Editing a nanobody against a DUF5348 protein

The target is a DUF5348 domain-containing protein from Acetobacterium, possibly a single domain of it.

Target sequence: MKKGTLLVSGNKTYQIVGLNGRDLVLVETSGNYDQVLIYGPQELWLLIEENRFELVVEGKKKSSGKK

Starting nanobody (VHH), numbered sequentially along the chain: QVQLQESGGGLVQAGGSLTLSCAVSGLISRLYLMGWFRQAPGKEREFVAAIFTSGGSTYYTDSVKGRFTISRDNAKNTVFLQMNSLKPEDTAVYYCAALERRGGSRVFSKDTADYWGQGTQVTVSS

A model of the two together, with the target as the first chain:
């Protein structure tokens, strides 16, 4: 995961806007935001695996439909 | 313990400039992130700017980008907010806040900051 990556949690979209050491810095993308989120990379990956965040891929989003 | 004391607030005309200071004392080495929030009458306290104590990366809410600059002195015991091109909408009590270094996830917000100053009033007249 790198600067510029978009993630969705609930009705909010966040972006990785930088690094502090090994930590990823996230803020909400809409206008003013009220918090700065700091995650280790493994920690954020775990949250994605737990569906607490969803990665946004340009032009495509994997549907939750099963075969 | 960490103590934060703001200063530099006052009355200024629209388009003017003002520099806020936050004097930091106590166990300064524990701090991971420092910043500024503001609260206008009848509104929620909102994030303004943050600076990391190591590396000095800075982050700003969109409404102040390009107008406000957060910085620290060389001794790292004072945090500044340089406010330029001030607007009446910038009128608020400005609070210095800090977040300690800890393991795990960290959130810097009005609800999760570890330390707060008592605030300094900034009033921008038209």
């Amino acid at each position: 995961m790198k600067k510029g990556t978009l993630l969705v949690s609930g009705n909010k979209t966040y972006q990785i806007v930088g690094l502090n050491g090994r930590d990823l810095v996230l803020v909400e993308t809409s206008g003013n935001y009220d918090q700065v989120l700091i995650y280790g990379p493994q920690e954020l990956w775990l949250l994605i695996e737990e569906n607490r965040f969803e990665l946004v891929v340009e032009g495509k989003k994997k549907s939750s439909g099963k075969k | 313990q960490v103590q934060l004391q703001e200063s530099g607030g006052g009355l200024v005309q629209a388009g003017g400039s003002l520099t806020l200071s936050c004097a930091v004392s106590g166990l300064i080495s524990r701090l991971y992130l420092m910043g500024w929030f503001r609260q206008a009458p009848g509104k929620e306290r909102e994030f303004v700017a943050a600076i990391f104590t190591s590396g000095g990366s800075t982050y700003y809410t969109d409404s102040v980008k390009g107008r406000f600059t957060i910085s620290r002195d060389n001794a790292k015991n004072t945090v500044f907010l340089q406010m330029n091109s001030l607007k009446p909408e910038d009128t608020a009590v400005y609070y210095c806040a800090a977040l300690e270094r800890r393991g795990g996830s960290r959130v810097f917000s009005k609800d999760t900051a570890d330390y707060w100053g008592q605030g300094t009033q900034v009033t921008v007249s038209s």

Every structure and outcome here is a computed prediction, and none rests on measured binding.

Round 1. Problem: The current lead is, for now, the starting nanobody. Its Thr53, in CDR2, makes no lasting contact with the target. What is the predicted effect of T53I on complex formation? Solution: Complex formation is predicted to be about as favourable as before, and the edit is not kept. Ile53 finds no steady partner either. Replacing a hydroxyl with hydrocarbon probably matters little when there is no target surface to bury it against.

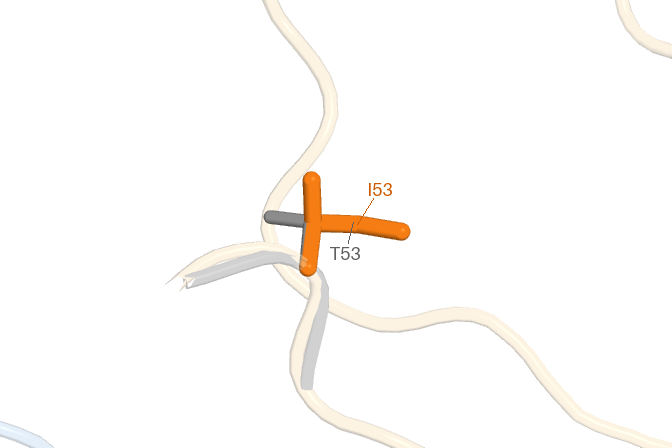
T53I, with no target residue near enough to draw; in the close-ups, the old side chain is gray, the new one orange and target residues blue. The close-ups each come from a single predicted structure, whose polar contacts are dashed; some don't hold up in repeat predictions, and the text doesn't count them.

Round 2. Problem: The binder's Ser109, in CDR3, rests against target Gln35. Is S109Y expected to improve binding, or is it a liability? Solution: It is predicted to be a serious liability, and it is dropped. The variant cannot be placed on the target with confidence, so there are no new contacts to read. Serine fits in very little space, and a plausible explanation is that a tyrosine ring crowds this stretch of the interface.

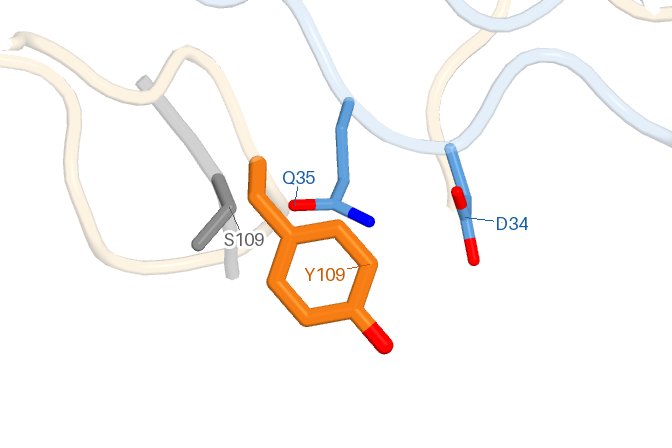
S109Y beside target Asp34 and Gln35.

Round 3. Problem: The binder's Phe52, in CDR2, packs against target Asn20, Val25 and Ile38. In CDR3, Leu99 grazes target Ile38, and Phe108 shares a backbone-to-backbone hydrogen bond with target Val36. Do F52H, L99I and F108M together leave predicted binding intact? Solution: No, they are predicted to impair it severely, and none is kept. No reliable bound arrangement emerges. Histidine's smaller, more polar ring may suit the target's valine and isoleucine poorly, but with three simultaneous edits the loss cannot be assigned to any one.

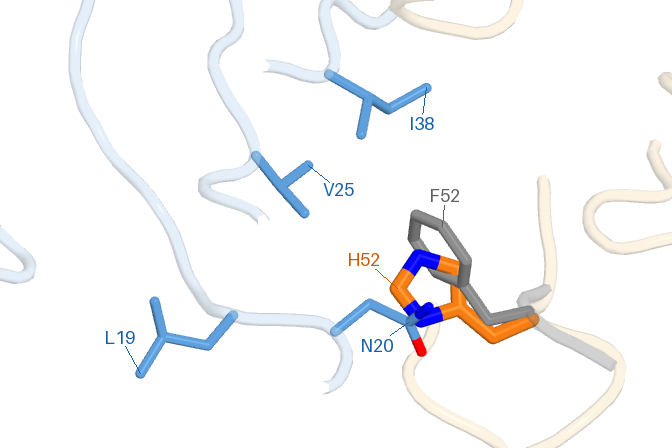
F52H, overlaid on the earlier design's pose, with target Leu19, Asn20, Val25 and Ile38.

Round 4. Problem: The binder's Tyr32, in CDR1, hydrogen-bonds to target Asn20 and Asp23 and leans on target Ile38. Relative to the current lead, would Y32V be expected to raise or lower binding? Solution: Lower it, most likely, and by a wide margin, so Tyr32 stays. The model no longer settles on a trustworthy complex. Valine is short and its side chain cannot hydrogen-bond, which suggests that this position needs both reach and a polar tip to engage the target.

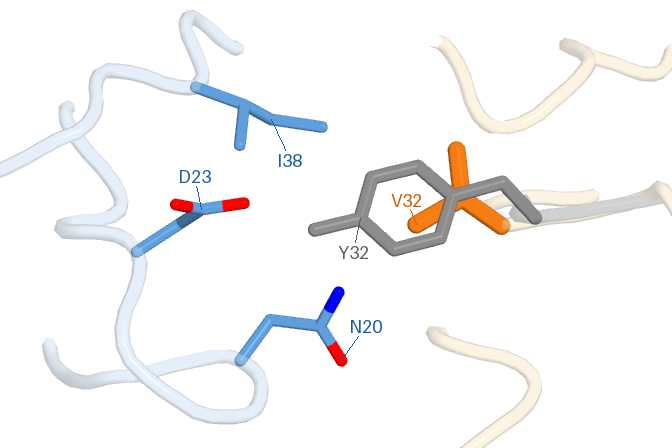
Y32V with target Asn20, Asp23 and Ile38.

Round 5. Problem: The binder's Phe108 pairs its backbone with that of target Val36. Is the F108L variant predicted to be worse at binding than the current lead? Solution: Yes, it is predicted to be far worse, and it is set aside. Its position on the target becomes uncertain. The contacts do not explain this, since leucine offers the same backbone groups. Perhaps the phenyl ring holds CDR3 in the shape that backbone pairing requires.

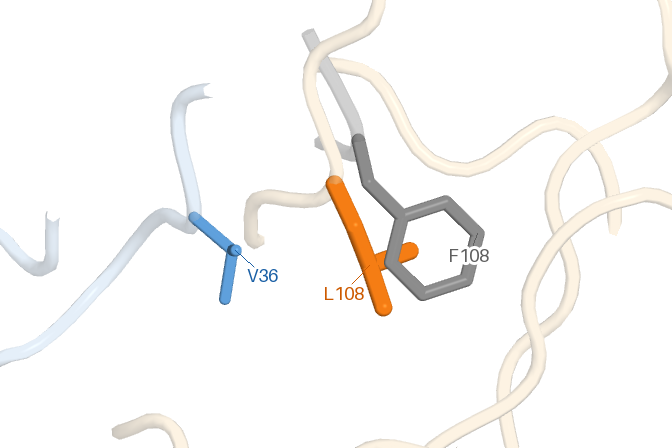
F108L next to target Val36.

Round 6. Problem: The binder's Leu33, in CDR1, only brushes target Ile38, and Ser57, in CDR2, only brushes target Leu19. Ser105, in CDR3, sits against target Tyr39 and makes a backbone hydrogen bond to target Glu43. Rate the predicted effect of L33M, S57D and S105G together: helps, hurts, or neutral? Solution: The set helps predicted binding, and all three edits enter the current lead. Met33 packs against target Val36 and Ile38, while Asp57 remains at the fringe of target Leu19. Gly105 keeps the bond to target Glu43 but gives up the packing on target Tyr39, and the binder's Arg106 stops packing against target Ile38. Methionine's long, flexible chain may fill the hydrophobic space better than leucine, and glycine may let the loop relax. These edits arrive together, however, so none can take the credit alone.

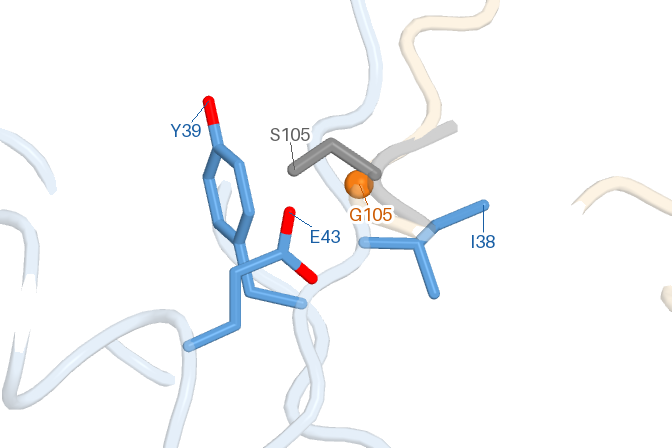
S105G with target Ile38, Tyr39 and Glu43.

Round 7. Problem: The binder's Arg106, in CDR3, now holds target Ile38 through a hydrogen bond between their backbones. How is R106W predicted to affect complex formation? Solution: Complex formation is predicted to be strongly disfavoured, and Arg106 is retained. Trp106 preserves the backbone bond and even adds packing against target Ile38, so the contacts do not account for the loss. One possibility is that arginine's positive charge suits a region near the acidic target Asp23. An added contact is no guarantee of a better design.

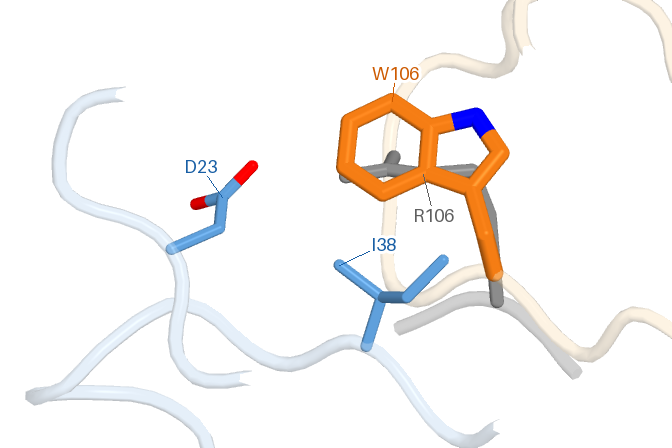
R106W with target Asp23 and Ile38.

Round 8. Problem: The binder's Phe52 covers target Asn20, Val25 and Ile38, while Arg106 and Phe108 pair with the backbone of target Ile38 and Val36, respectively. Should the combination of F52Q, R106W and F108W improve binding, or be a liability? Solution: It is a major liability in the prediction and goes no further. No dependable binding mode is found. R106W is already very costly alone and might be enough to explain this. Glutamine also removes a hydrophobic ring and tryptophan at 108 adds bulk, but their separate effects are unknown.

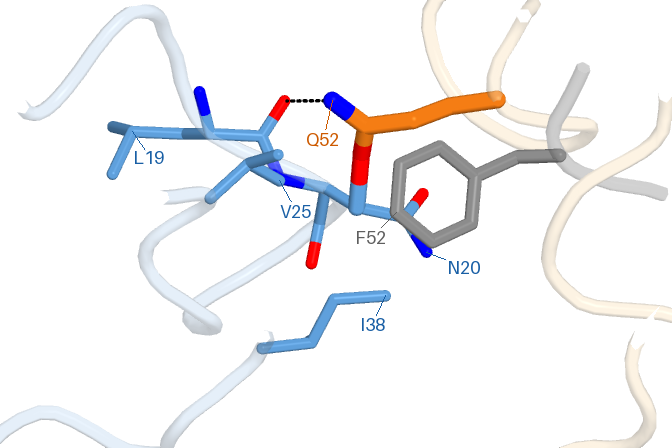
F52Q among target Leu19, Asn20, Val25 and Ile38.

Round 9. Problem: In the current lead, which carries the round 6 edits, Thr53 still has no steady target partner. Does T53I leave predicted binding intact in this setting? Solution: Yes, predicted binding is essentially untouched, and the lead keeps its threonine. Ile53 again forms no persistent contact. The same result in two backgrounds suggests that this side chain contributes little to the interface, even though it directly follows the well-packed Phe52.

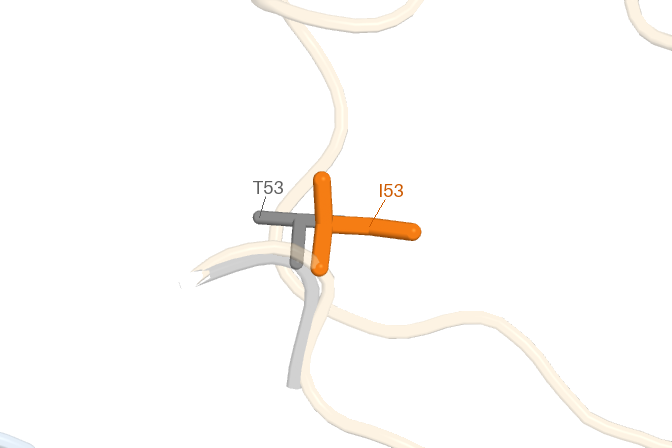
T53I, with no target residue close enough to be shown.

Round 10. Problem: The binder's Gly104, in CDR3, makes only glancing contact with target Glu43. Would G104N be expected to raise or lower binding relative to the current lead? Solution: Neither; it would likely leave binding about the same, and it is not adopted. Asn104 stays just as marginal to target Glu43. Asparagine readily adopts some of the backbone shapes that glycine favours, so it may fit the loop without gaining a useful partner.

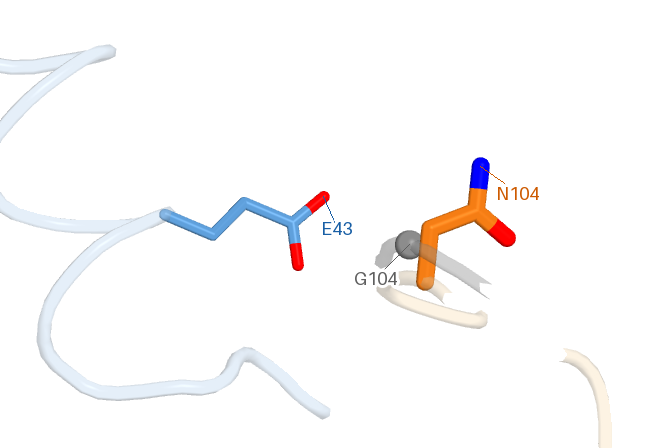
G104N near target Glu43.

Round 11. Problem: The binder's Tyr59, in CDR2, lies against target Val17 and Val25. Gly105 makes its backbone bond to target Glu43, and Val107, in CDR3, packs against target Gln35 and Leu37. Is a variant with Y59K, G105N and V107W expected to bind worse than the current lead? Solution: Yes, much worse by prediction, and all three edits are discarded. The complex cannot be modelled with confidence. Lysine brings a charge to two valines, while the other edits enlarge side chains in a closely fitted loop. Any of these could contribute.

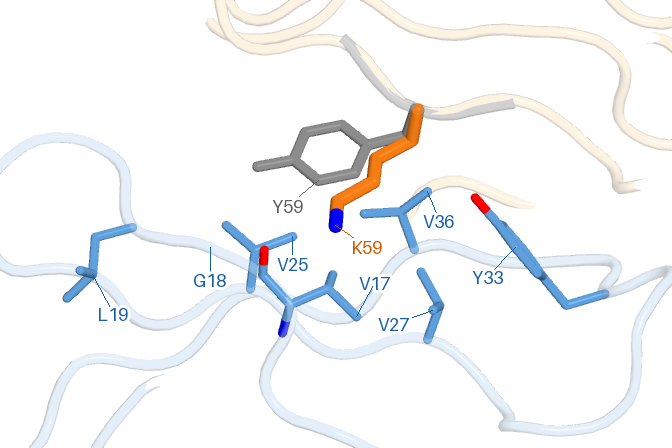
Y59K, laid onto the earlier design's pose, with target Val17, Leu19, Val25, Val27, Tyr33 and Val36.

Round 12. Problem: Y59R alone replaces the binder ring that rests on target Val17 and Val25. Is it predicted to help, hurt, or be neutral? Solution: It is predicted to hurt badly, so Tyr59 remains. The variant has no convincing placement on the target. Valines offer a charged group neither a countercharge nor side-chain hydrogen bonds, so this patch probably prefers an uncharged, flat ring. That reading also fits the loss with the lysine-containing variant of round 11.

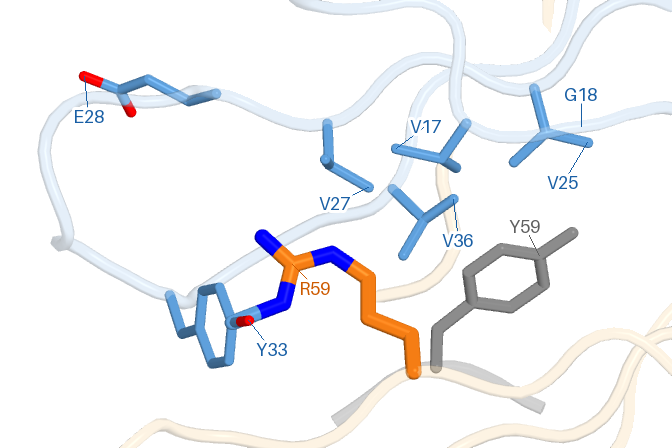
Y59R with target Val17, Val25, Val27, Glu28, Tyr33 and Val36.

Round 13. Problem: The binder's Phe52 spans target Asn20, Val25 and Ile38. What does the prediction say about complex formation with F52L as the only edit? Solution: Complex formation is predicted to be heavily disfavoured, and the edit is rejected. Leu52 still touches target Asn20 but loses target Val25 and Ile38. Farther away, the binder's framework residue Thr61 loses its hydrogen bonds to target Asn32 and the backbone of target Tyr33, and the binder's Asp62 loses its backbone bond to target Asn32. Hydrophobicity alone seems insufficient here: the broad ring may seat the whole nanobody so that distant contacts line up.

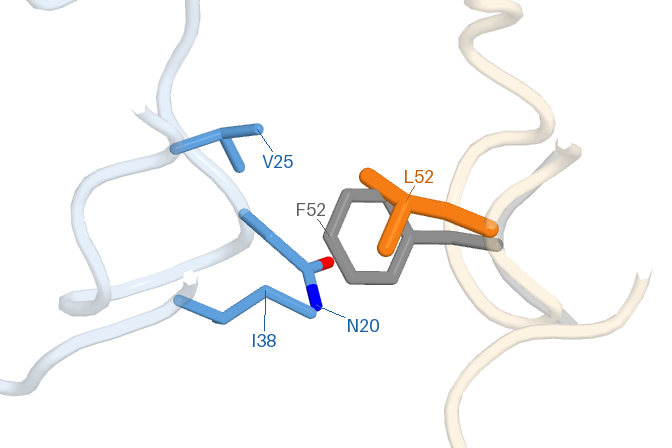
F52L with target Asn20, Val25 and Ile38.

Round 14. Problem: In the current lead, the binder's Tyr32 hydrogen-bonds to target Asp23 and packs against target Ile38. Is Y32K predicted to improve binding, or is it a liability? Solution: It improves predicted binding and is carried into the current lead. Lys32 forms a salt bridge with target Asp23 and still packs against target Ile38, and the binder's Ser54 gains a backbone hydrogen bond to target Asn20. Lysine's hydrocarbon stem can stand in for the ring while its charged tip meets the carboxylate. The failure of valine in round 4 fits the inference that reaching the aspartate matters more than being aromatic.

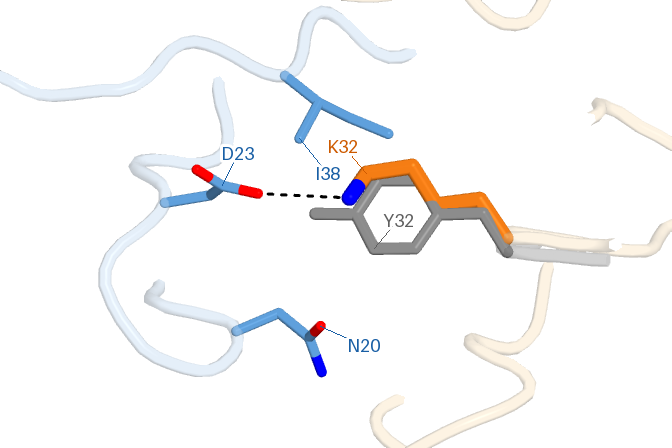
Y32K with target Asn20, Asp23 and Ile38.

Round 15. Problem: The binder's Asp57 now skims target Leu19 and Asn20. Gly104 lightly touches target Glu43, and Gly105 bonds to that glutamate through its backbone. Does predicted binding stay intact with D57K, G104Q and G105R? Solution: No, it is predicted to suffer greatly, and the lead is unchanged. The model gives no credible docked structure. An arginine near a glutamate looks attractive, but replacing two adjacent glycines may strain or crowd the loop. The charge reversal at 57 is another candidate, and this round cannot separate them.

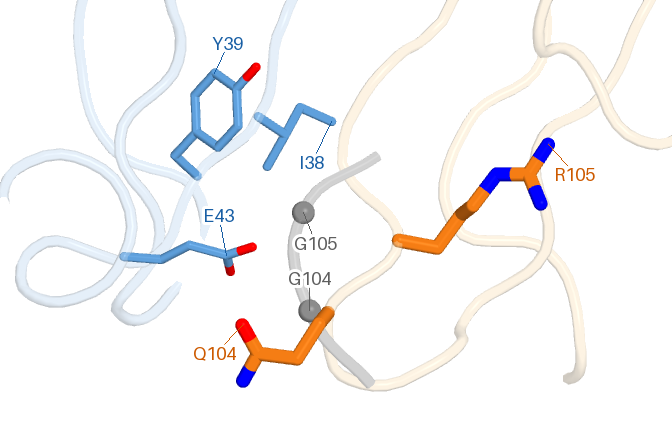
G105R and G104Q with target Ile38, Tyr39 and Glu43.

Round 16. Problem: The binder's Leu99 lies just within reach of target Ile38. Compared with the current lead, would L99F be expected to raise or lower binding? Solution: Lower it sharply, most likely, so Leu99 is kept. The bound orientation is no longer well defined. The loss of such a faint contact hardly explains this. Leu99 sits near the base of CDR3, where a rigid ring might displace neighbouring binder residues that do engage the target.

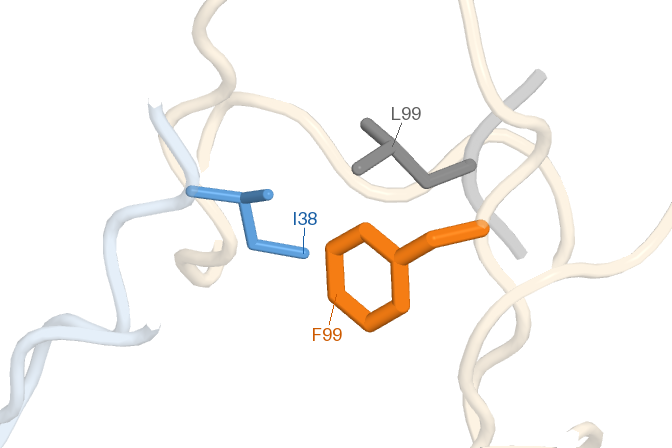
L99F beside target Ile38.

Round 17. Problem: The binder's Phe52 contacts target Asn20, Val25 and Ile38, Tyr59 contacts target Val17 and Val25, and Leu99 grazes target Ile38. Is the variant with F52V, Y59F and L99M predicted to bind worse than the current lead? Solution: Yes, far worse in the model, and none of the edits is taken up. No complex is predicted with any assurance. Since leucine already covers too little at 52, the smaller valine is a reasonable suspect. Y59F and L99M are not tested alone, so their share is unknown.

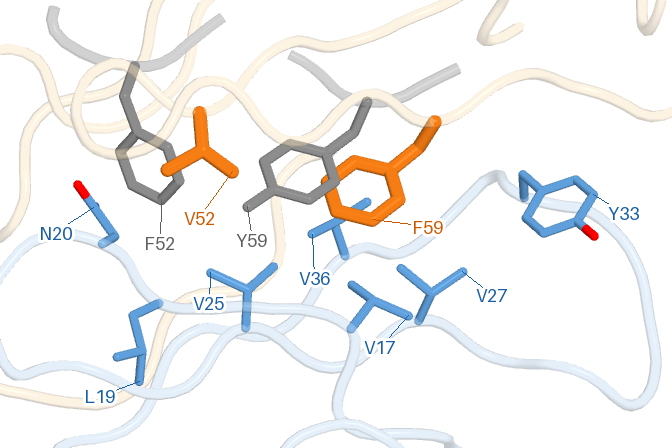
Y59F and F52V with target Val17, Leu19, Asn20, Val25, Val27, Tyr33 and Val36.

Round 18. Problem: L99Y puts a hydroxyl-bearing ring in place of the binder leucine that brushes target Ile38. How would you rate its predicted effect: helps, hurts, or neutral? Solution: It is predicted to hurt a great deal, and it is left out. Where the variant would sit on the target is unclear. Tyrosine and phenylalanine each fare badly alone, and the variants containing isoleucine or methionine here also lose, so this position may depend on leucine's particular shape.

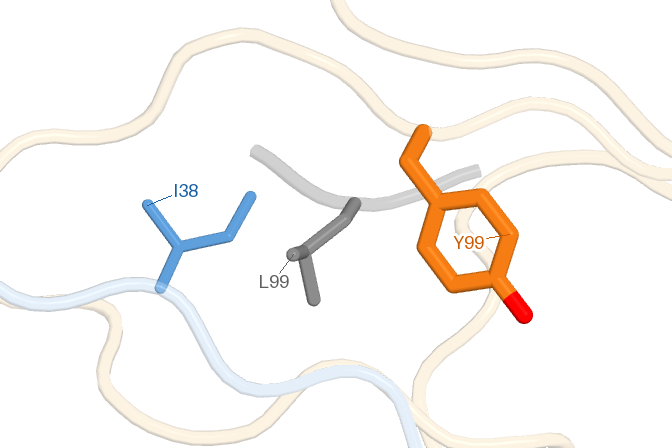
L99Y beside target Ile38.

The best design overall is the lead from round 14, carrying Y32K, L33M, S57D and S105G. It is predicted to bind far better than the starting nanobody, and its interface is modelled with confidence.

Final sequence: QVQLQESGGGLVQAGGSLTLSCAVSGLISRLKMMGWFRQAPGKEREFVAAIFTSGGDTYYTDSVKGRFTISRDNAKNTVFLQMNSLKPEDTAVYYCAALERRGGGRVFSKDTADYWGQGTQVTVSS

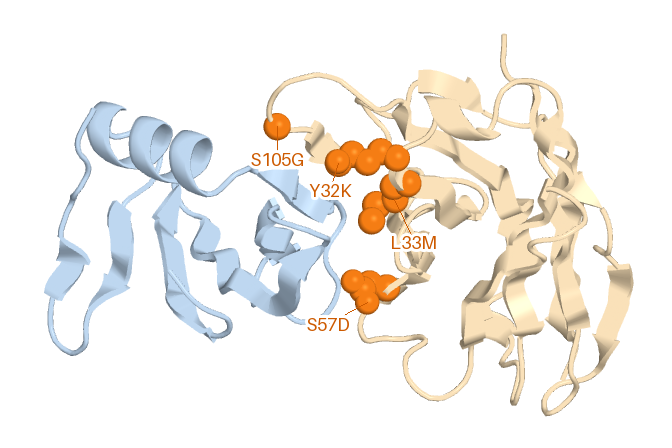
The whole final complex, with the target pale blue, the binder pale orange and the side chains that differ from the start as orange spheres.

For this target, the predictions favour a binder that covers the hydrophobic strand residues and meets a nearby acid with a positive charge. Phe52 supplies a broad ring over target Asn20, Val25 and Ile38, and Tyr59 supplies another over target Val17 and Val25. Binder position 32 does best with a long, positively charged lysine reaching target Asp23. Met33 adds flexible packing on target Val36 and Ile38, though its benefit is seen only together with Asp57 and Gly105.

The favoured CDR3 pairs the backbones of Arg106 and Phe108 with target Ile38 and Val36, and bonds the backbone of Gly105 to target Glu43. Its compact Val107 and Ser109 fit against target Gln35, with Val107 also meeting target Leu37. The framework takes part too: Phe47 packs on target Tyr33, Asp34 and Val36, and binder residues 60 to 63 hydrogen-bond to the target loop at Asn32 and Tyr33, although no round edits these positions.

On the binder, the predictions argue against shrinking the ring at 52, adding positive charge at 59, placing a short nonpolar residue at 32, or swapping Phe108 for leucine. They also disfavour aromatic bulk at 99, 106 and 109. Isoleucine at 53 and asparagine at 104 appear to be tolerated but bring no predicted gain.